Reading an antibody interface with CutA, one replacement at a time

The target was the divalent-cation tolerance protein CutA from Methanoregulaceae: MTKKSGLVVILSTTAPEEAPVIAEKLVAEHLVACVNILPVRSIYRWQEKTCDDEEQLLIMKTTEENAGTVTTAIKKLHSYVVPEIIVLPVTGGYPPYLGWVARETGSRNQGLQA

The starting binder was an antibody Fv, made of a heavy and a light variable domain: VH: QVQLKESGPGLVAPSQSLSITCTVSGFSLSDYFINWVRQPPGKGLEWLGMILTMGYEVYNSALKSRLSISKDNSKSQVFLKMNSLHTDDTARYYCARGRLTSFDYWGQGTTLTVSS VL: DIQMTQSPASLSASVGETVTITCRASGNDNNNVAWYQQKQGKSPQLLVYYDDKLADGVPSRFSGSGSGTQYSLKINSLQPEDFGSYYCQHSSVLSDTFGGGTKLEIK

Computed backbone of the complex, before any changes:
């Protein structure tokens, strides 16, 4: 039985040199609890060309409550005009881990200041 | 109370190296980023670089070959080093606490004069 | 790197007037603009971040606005303590760039 956890996973891809900086800033501000960074090969069309790039995928864990704030922060930090930002609901998981995510991000609504 | 304070040599000869220390209090360097900015006399602000909580360093691309930023979390200190100084490096040097995209607290700055 | 063209370079105004300072970004790169005040002989202080968000403790007579490549700082009902220099800042994840500054003098 799937239950609403109040948590989301946010996916974003970025240039390899940007990924660790974005990840560290989001974690330090307690906007996300964790970021996994994976090298990826991205194949897509852009401006009528097929592109094939080496990028890094950020897998971010946070609360539903924070998702809009995190999306805004990524947009401000990201070098792309139209960055990939996808929000996925977490429908279940290991309760101690899910609880940890909520605790690391749930008390930080003041963390997104200047 | 959040505070940052820069200290440096004041006067340095050309071609020598600069070392400036930023000492922070009221917050931990494991939680916040530190930026370096300079301001030549009568001129505007120029960002030099930053050091993140885990020690990642980012530099102004025009100055990167001459700059090094490091820190010691246990001493609450961040260090700016600049090599091969010119008279054009004469400026007031600030450290500032970084957030996501802006700098919420600044030190008072320390003046560096590069002159023979 | 994005260049920020700030104007005017200097501005004289009377107490009670409304003034506007502008910055134009050289390119469209998810522009993220902050504004700082620097009083004579003092360090800069943050006024506005994320284009239009007021930093804590900043009077509501200050407001930021803008989109695309055009950004503004507006000061309503100018007060004597507003005298000084103002800087815009563009921030990206790997670079920060300041505008050339605006010196605001009170008549």
């Amino acid at each position: 039985m799937t239950k609403k956890s109040g948590l989301v996973v946010i996916l974003s891809t970025t240039a390899p040199e940007e990924a660790p900086v974005i990840a560290e800033k989001l974690v330090a501000e307690h906007l996300v609890a964790c970021v996994n960074i994976l090298p990826v090969r991205s194949i897509y069309r852009w401006q009528e060309k097929t592109c094939d790039d080496e990028e890094q995928l950020l897998i971010m864990k946070t609360t539903e409550e924070n998702a809009g704030t995190v999306t805004t922060a990524i947009k401000k930090l990201h070098s792309y005009v139209v960055p990939e930002i996808i929000v996925l609901p977490v429908t279940g998981g290991y309760p101690p881990y899910l609880g940890w995510v909520a605790r690391e991000t749930g008390s930080r609504n003041q963390g997104l200041q200047a | 109370q959040v505070q940052l304070k820069e200290s440096g040599p004041g006067l340095v000869a050309p071609s020598q190296s600069l070392s400036i220390t930023c000492t922070v209090s009221g917050f931990s360097l494991s939680d916040y980023f530190i930026n370096w900015v300079r301001q030549p006399p009568g001129k505007g602000l120029e960002w030099l670089g930053m050091i993140l909580t885990m020690g990642y360093e980012v530099y102004n691309s025009a100055l990167k070959s001459r700059l090094s930023i490091s820190k010691d979390n246990s001493k609450s200190q961040v260090f700016l080093k600049m090599n091969s100084l010119h008279t054009d490096d004469t400026a007031r040097y600030y450290c500032a606490r970084g957030r996501l995209t802006s700098f919420d607290y600044w030190g008072q700055g320390t003046t560096l004069t590069v002159s023979s | 790197d994005i260049q920020m063209t700030q104007s005017p370079a200097s501005l004289s105004a009377s107490v009670g007037e409304t003034v506007t300072i502008t910055c134009r970004a050289s390119g469209n790169d998810n522009n993220n603009v902050a504004w700082y005040q620097q009083k004579q002989g003092k360090s800069p202080q943050l006024l506005v971040y994320y284009d239009d968000k007021l930093a804590d403790g900043v009077p509501s007579r200050f407001s930021g606005s803008g989109s695309g490549t055009q950004y503004s700082l507006k000061i309503n009902s100018l007060q004597p303590e507003d005298f000084g220099s103002y800087y815009c800042q563009h921030s990206s994840v790997l670079s920060d760039t300041f505008g050339g500054g605006t010196k605001l003098e009170i008549k």

The site lay mainly on two helical stretches of the target, one from E17 to E29 and the other around K76, together with nearby loop residues and the C-terminal tail. It mixed charged side chains such as E24, K25, E29 and K76 with hydrophobic ones such as V21, I22 and L31. Binder residues carry H: or L: for the heavy or light chain, and target residues carry no prefix. Numbering runs sequentially along each chain and follows no antibody scheme.

All structures and effects on binding here were computed, so they are plausible guesses rather than measurements. Each mutant was built on the running best, initially the starting Fv, and compared with it.

The first mutant, H:F33L, was likely on par with the running best as a binder. In CDR-H1, the phenylalanine had rested against K25 and A28, whereas the smaller leucine reached only K25. The hydrocarbon stem of a lysine is a reasonable partner for either side chain, and the contact with A28 apparently added little. The phenylalanine was retained.

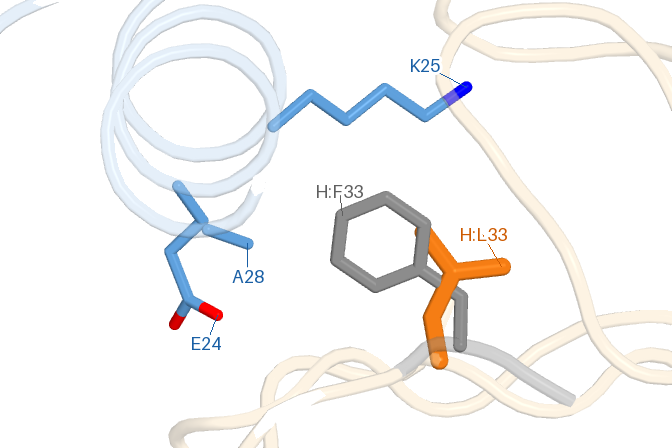
H:F33L beside target residues E24, K25 and A28, with the old side chain in gray, the new one in orange and the target's residues in blue. Only one of the repeated predictions is pictured each time, with dashes for its possible hydrogen bonds; the description keeps to bonds found in a majority of the models.

For L:D51Q, the predicted affinity showed no real departure from the running best. This CDR-L2 aspartate had formed a salt bridge with K76, which the neutral glutamine only grazed. Meanwhile L:N30 gained a hydrogen bond to the backbone of K76. Either that bond compensated, or the salt bridge had been worth little, as is common for charge pairs exposed to water. The replacement was not kept.

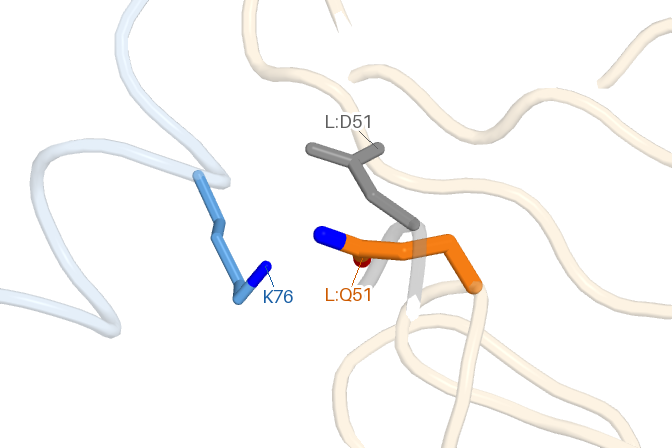
L:D51Q shown with target residue K76.

Taken on its own, L:Y49K appeared in the prediction to disfavor binding. The tyrosine, a framework residue just before CDR-L2, had lain against Q113 and A114 at the end of the target's tail. Lysine made only glancing contact with G111 and A114. A flexible, charged chain was probably a poor substitute for the broad face of an aromatic ring, and the tyrosine stayed.

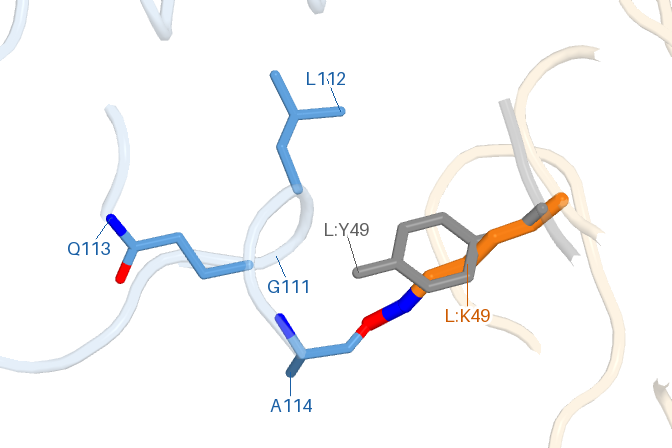
L:Y49K shown with target residues G111, L112, Q113 and A114.

With H:L52I, the computed affinity for the target fell. Leucine in CDR-H2 had touched both V21 and E24, but isoleucine kept only E24. The two are isomers of similar hydrophobicity, so shape was the likely cause. Isoleucine branches next to the backbone and leucine one carbon farther out, which seemed to suit the reach to V21. The running best was unchanged.

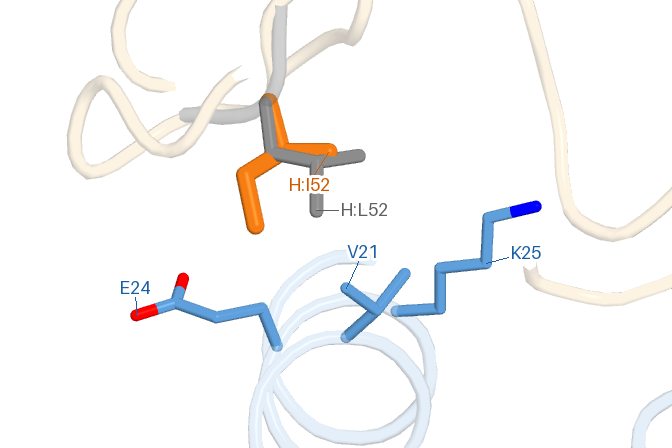
H:L52I shown with target residues V21, E24 and K25.

Judged against the running best, H:R99L was predicted to diminish binding. The CDR-H3 arginine had made a salt bridge with E29, donated a hydrogen bond to the backbone of G111, and leaned on Q113 and A114. Leucine merely sat against E29. New contacts of H:L100 with L77 and of L:Y49 with L112 did not make up the difference. Putting a nonpolar group where a carboxylate had found a positive partner plausibly accounted for the loss, and the arginine remained.

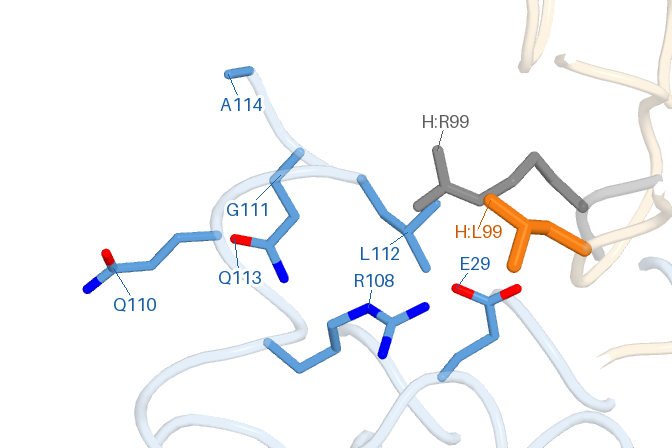
H:R99L shown with target residue E29 and the tail from R108 to A114.

After H:L100Y, the binder was expected to hold the target far more loosely than the running best did. This CDR-H3 leucine had nestled among K25, E29, L31 and L112, with its own backbone hydrogen-bonded to K25. The mutant could not be placed on the target with confidence, so there were no new contacts to interpret. One reasonable inference was that the space suited leucine's size and nonpolar surface better than a longer ring ending in a hydroxyl. The mutant was discarded.

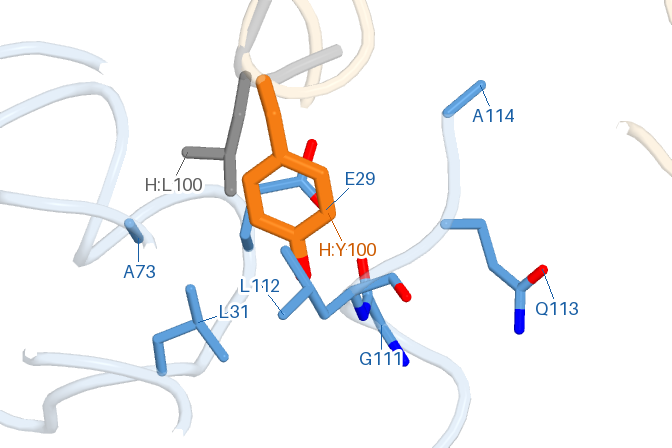
H:L100Y laid onto the earlier design's pose, near target residues E29, L31, A73 and L112.

H:L100E likely made a far poorer binder than the running best. Again, no reliable arrangement of the complex emerged. Glutamate is much closer to leucine in size, so bulk alone could not explain both results. In the earlier pose it would have brought a negative charge next to E29 and the nonpolar L31 and L112, risking both repulsion and the cost of shedding water. Leucine stayed in place.

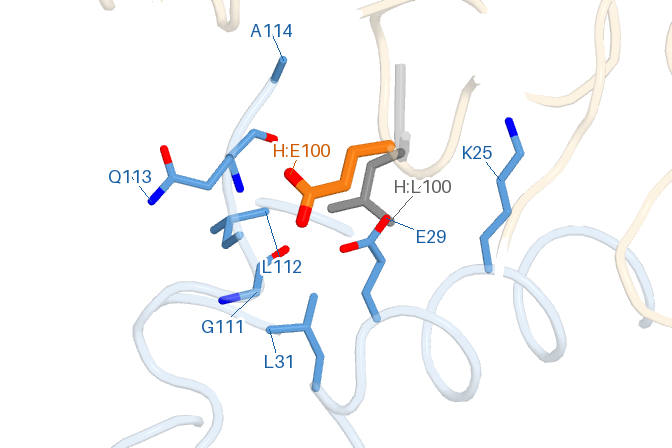
H:L100E laid onto the earlier design's pose, near target residues K25, E29, L31 and L112.

For L:V93P, the modelled affinity was an improvement over the running best. Valine in CDR-L3 had contacted E18, V21 and I22. Proline kept all three and added L77, thereby touching both helical stretches. Elsewhere, H:L100 reached L77, H:T101 settled against K76, and H:Y32 gained a hydrogen bond to R108. Proline's compact, nonpolar ring suited this largely hydrophobic patch, and its restricted backbone may have steadied the loop. This mutant became the running best.

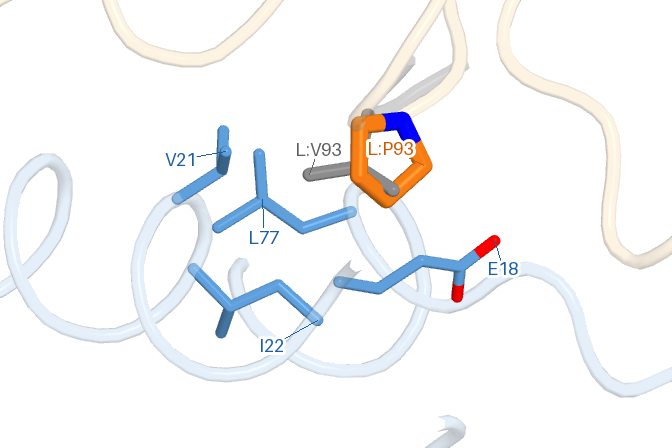
L:V93P shown with target residues E18, V21, I22 and L77.

Taken alone on this new background, H:R99S appeared to weaken predicted binding. The arginine still lay against E29 and formed its salt bridge, although it now also sat near the like charge of R108. Short, neutral serine scarcely reached E29, and the bond from H:Y32 to R108 disappeared. Any relief from repulsion was evidently too small. Since both a nonpolar and a polar substitute had fared worse, the pairing with E29 was the simplest common explanation, and the arginine was kept.

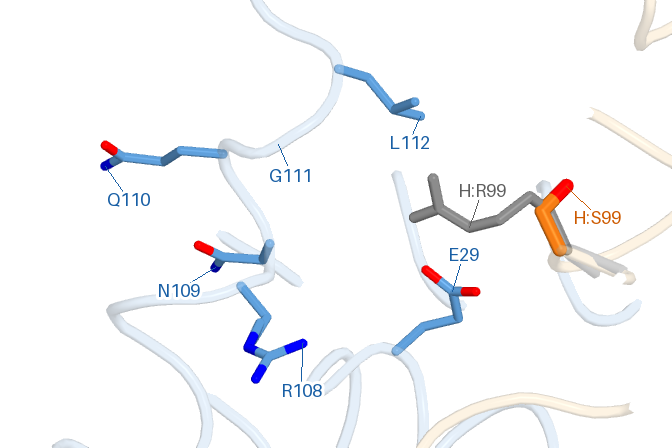
H:R99S shown with target residue E29 and the tail from R108 to L112.

With H:S102G, the predicted affinity fell sharply. Neither serine nor glycine at this CDR-H3 position made a lasting contact with the target, so the effect seemed indirect. H:L100 exchanged its backbone hydrogen bond to K25 for one to E29 and lost touch with L31, while H:Y32 lost its bond to R108. Glycine allows many more backbone conformations, and it may have unsettled the loop that positioned H:L100. The serine was retained.

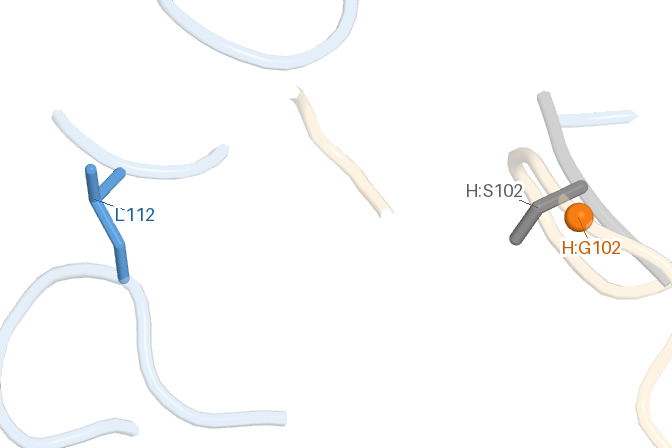
H:S102G shown with target residue L112.

Judged against the running best, H:Y32M conferred no appreciable change in modelled binding. The CDR-H1 tyrosine had lain against R108 and hydrogen-bonded to it. Methionine, lacking both ring and hydroxyl, found no stable partner, although L:Y49 picked up a contact with A114. The link to R108 therefore looked dispensable. The replacement was not carried forward.

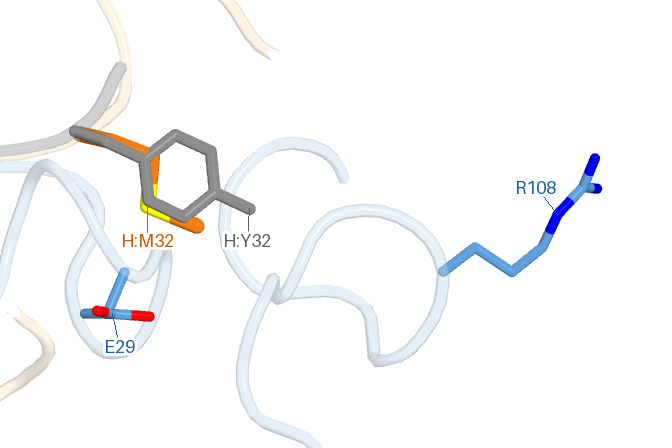
H:Y32M shown with target residues E29 and R108.

After H:T53I, the binder was predicted to hold on about as tightly as the running best did. The CDR-H2 threonine had hydrogen-bonded to E24 through both its backbone and its side chain. Isoleucine, similarly branched but without a hydroxyl, kept only the backbone bond, and H:Y32 again lost its bond to R108. The hydroxyl had apparently offered E24 little that water could not. The running best kept its threonine.

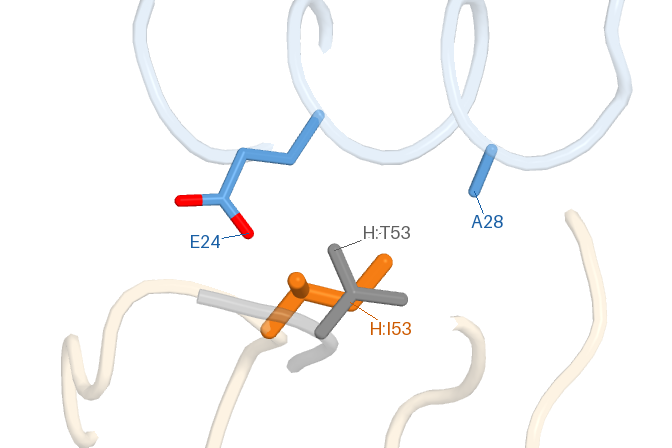
H:T53I shown with target residues E24 and A28.

H:Y56R was likely a better binder than the running best. In that design, the CDR-H2 tyrosine had touched only V21. Arginine lay along P20 and E24 and formed a salt bridge with E24, while H:L52 gained a contact with K25. The hydrogen bonds from H:T53 and H:M54 to E24 were all lost. A long, positive side chain that could both pack against the helix and pair with the glutamate seemed to outweigh those neutral bonds. This mutant became the running best, with L:V93P still in place.

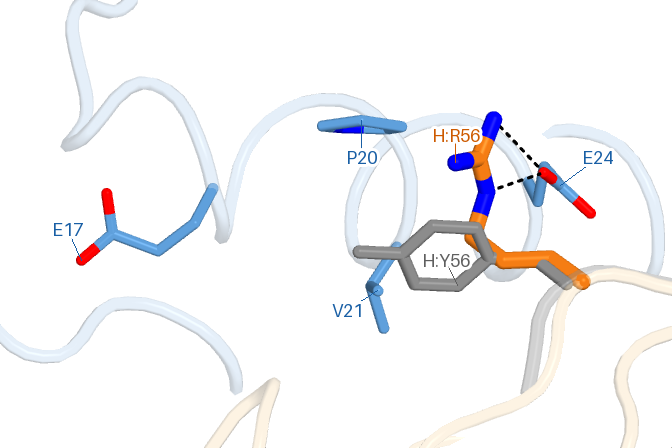
H:Y56R shown with target residues E17, P20, V21 and E24.

For H:Y32F, the computed affinity did not depart noticeably from the running best. By now the CDR-H1 tyrosine had no persistent contact with the target, and phenylalanine made none either. Removing the hydroxyl thus broke nothing at the interface, in agreement with the tolerance shown for methionine. The tyrosine stayed.

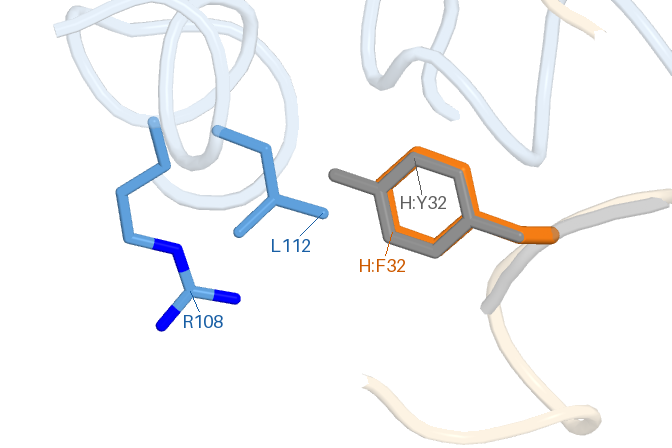
H:Y32F shown with target residues R108 and L112.

Taken on its own, H:L100W appeared in the model to disfavor binding strongly. The CDR-H3 leucine had been resting on K25, E29 and L77. Tryptophan kept the backbone hydrogen bond to K25, added one to E29, and touched L26, E29, L31, A73, L77 and L112. However, its side chain no longer lay on K25, and the contacts of H:L52 with K25 and of H:T101 with K76 vanished. The large ring may have wedged in at its neighbors' expense, so that touching more residues did not mean fitting better. Together with tyrosine and glutamate, it suggested a space suited to a medium-sized nonpolar side chain, and it was not kept.

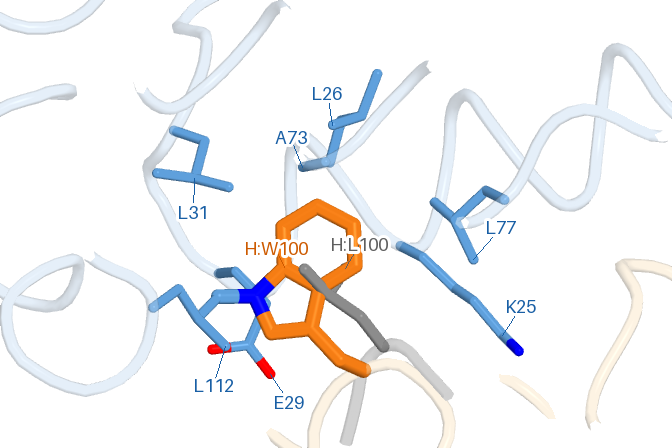
H:L100W shown with target residues K25, L26, E29, L31, A73, L77 and L112.

The best design overall was L:V93P+H:Y56R, which had a confidently modelled interface and was predicted to bind far better than the starting Fv: VH: QVQLKESGPGLVAPSQSLSITCTVSGFSLSDYFINWVRQPPGKGLEWLGMILTMGREVYNSALKSRLSISKDNSKSQVFLKMNSLHTDDTARYYCARGRLTSFDYWGQGTTLTVSS VL: DIQMTQSPASLSASVGETVTITCRASGNDNNNVAWYQQKQGKSPQLLVYYDDKLADGVPSRFSGSGSGTQYSLKINSLQPEDFGSYYCQHSSPLSDTFGGGTKLEIK

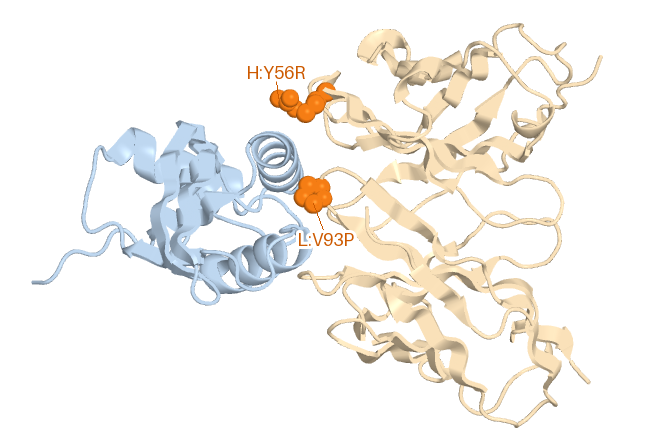
The whole final complex, with the target in pale blue, the binder in pale orange and the side chains that differ from the start as orange spheres.

For this target, the predictions favored positive side chains facing two helix glutamates, with H:R56 on E24 and H:R99 on E29. They also favored well-fitted nonpolar residues, namely H:L100 against K25, E29 and L77, H:L52 against V21, E24 and K25, and L:P93 against E18, V21, I22 and L77. H:S102 and L:Y49 were best left alone, although neither had a steady target contact in the final model. H:Y32, H:F33, H:T53 and L:D51 tolerated the replacements tried, without gain.

The changes to avoid, according to the predictions, were an aromatic or acidic residue at H:100, glycine at H:102, loss of the positive charge at H:99, isoleucine at H:52 and lysine at L:49.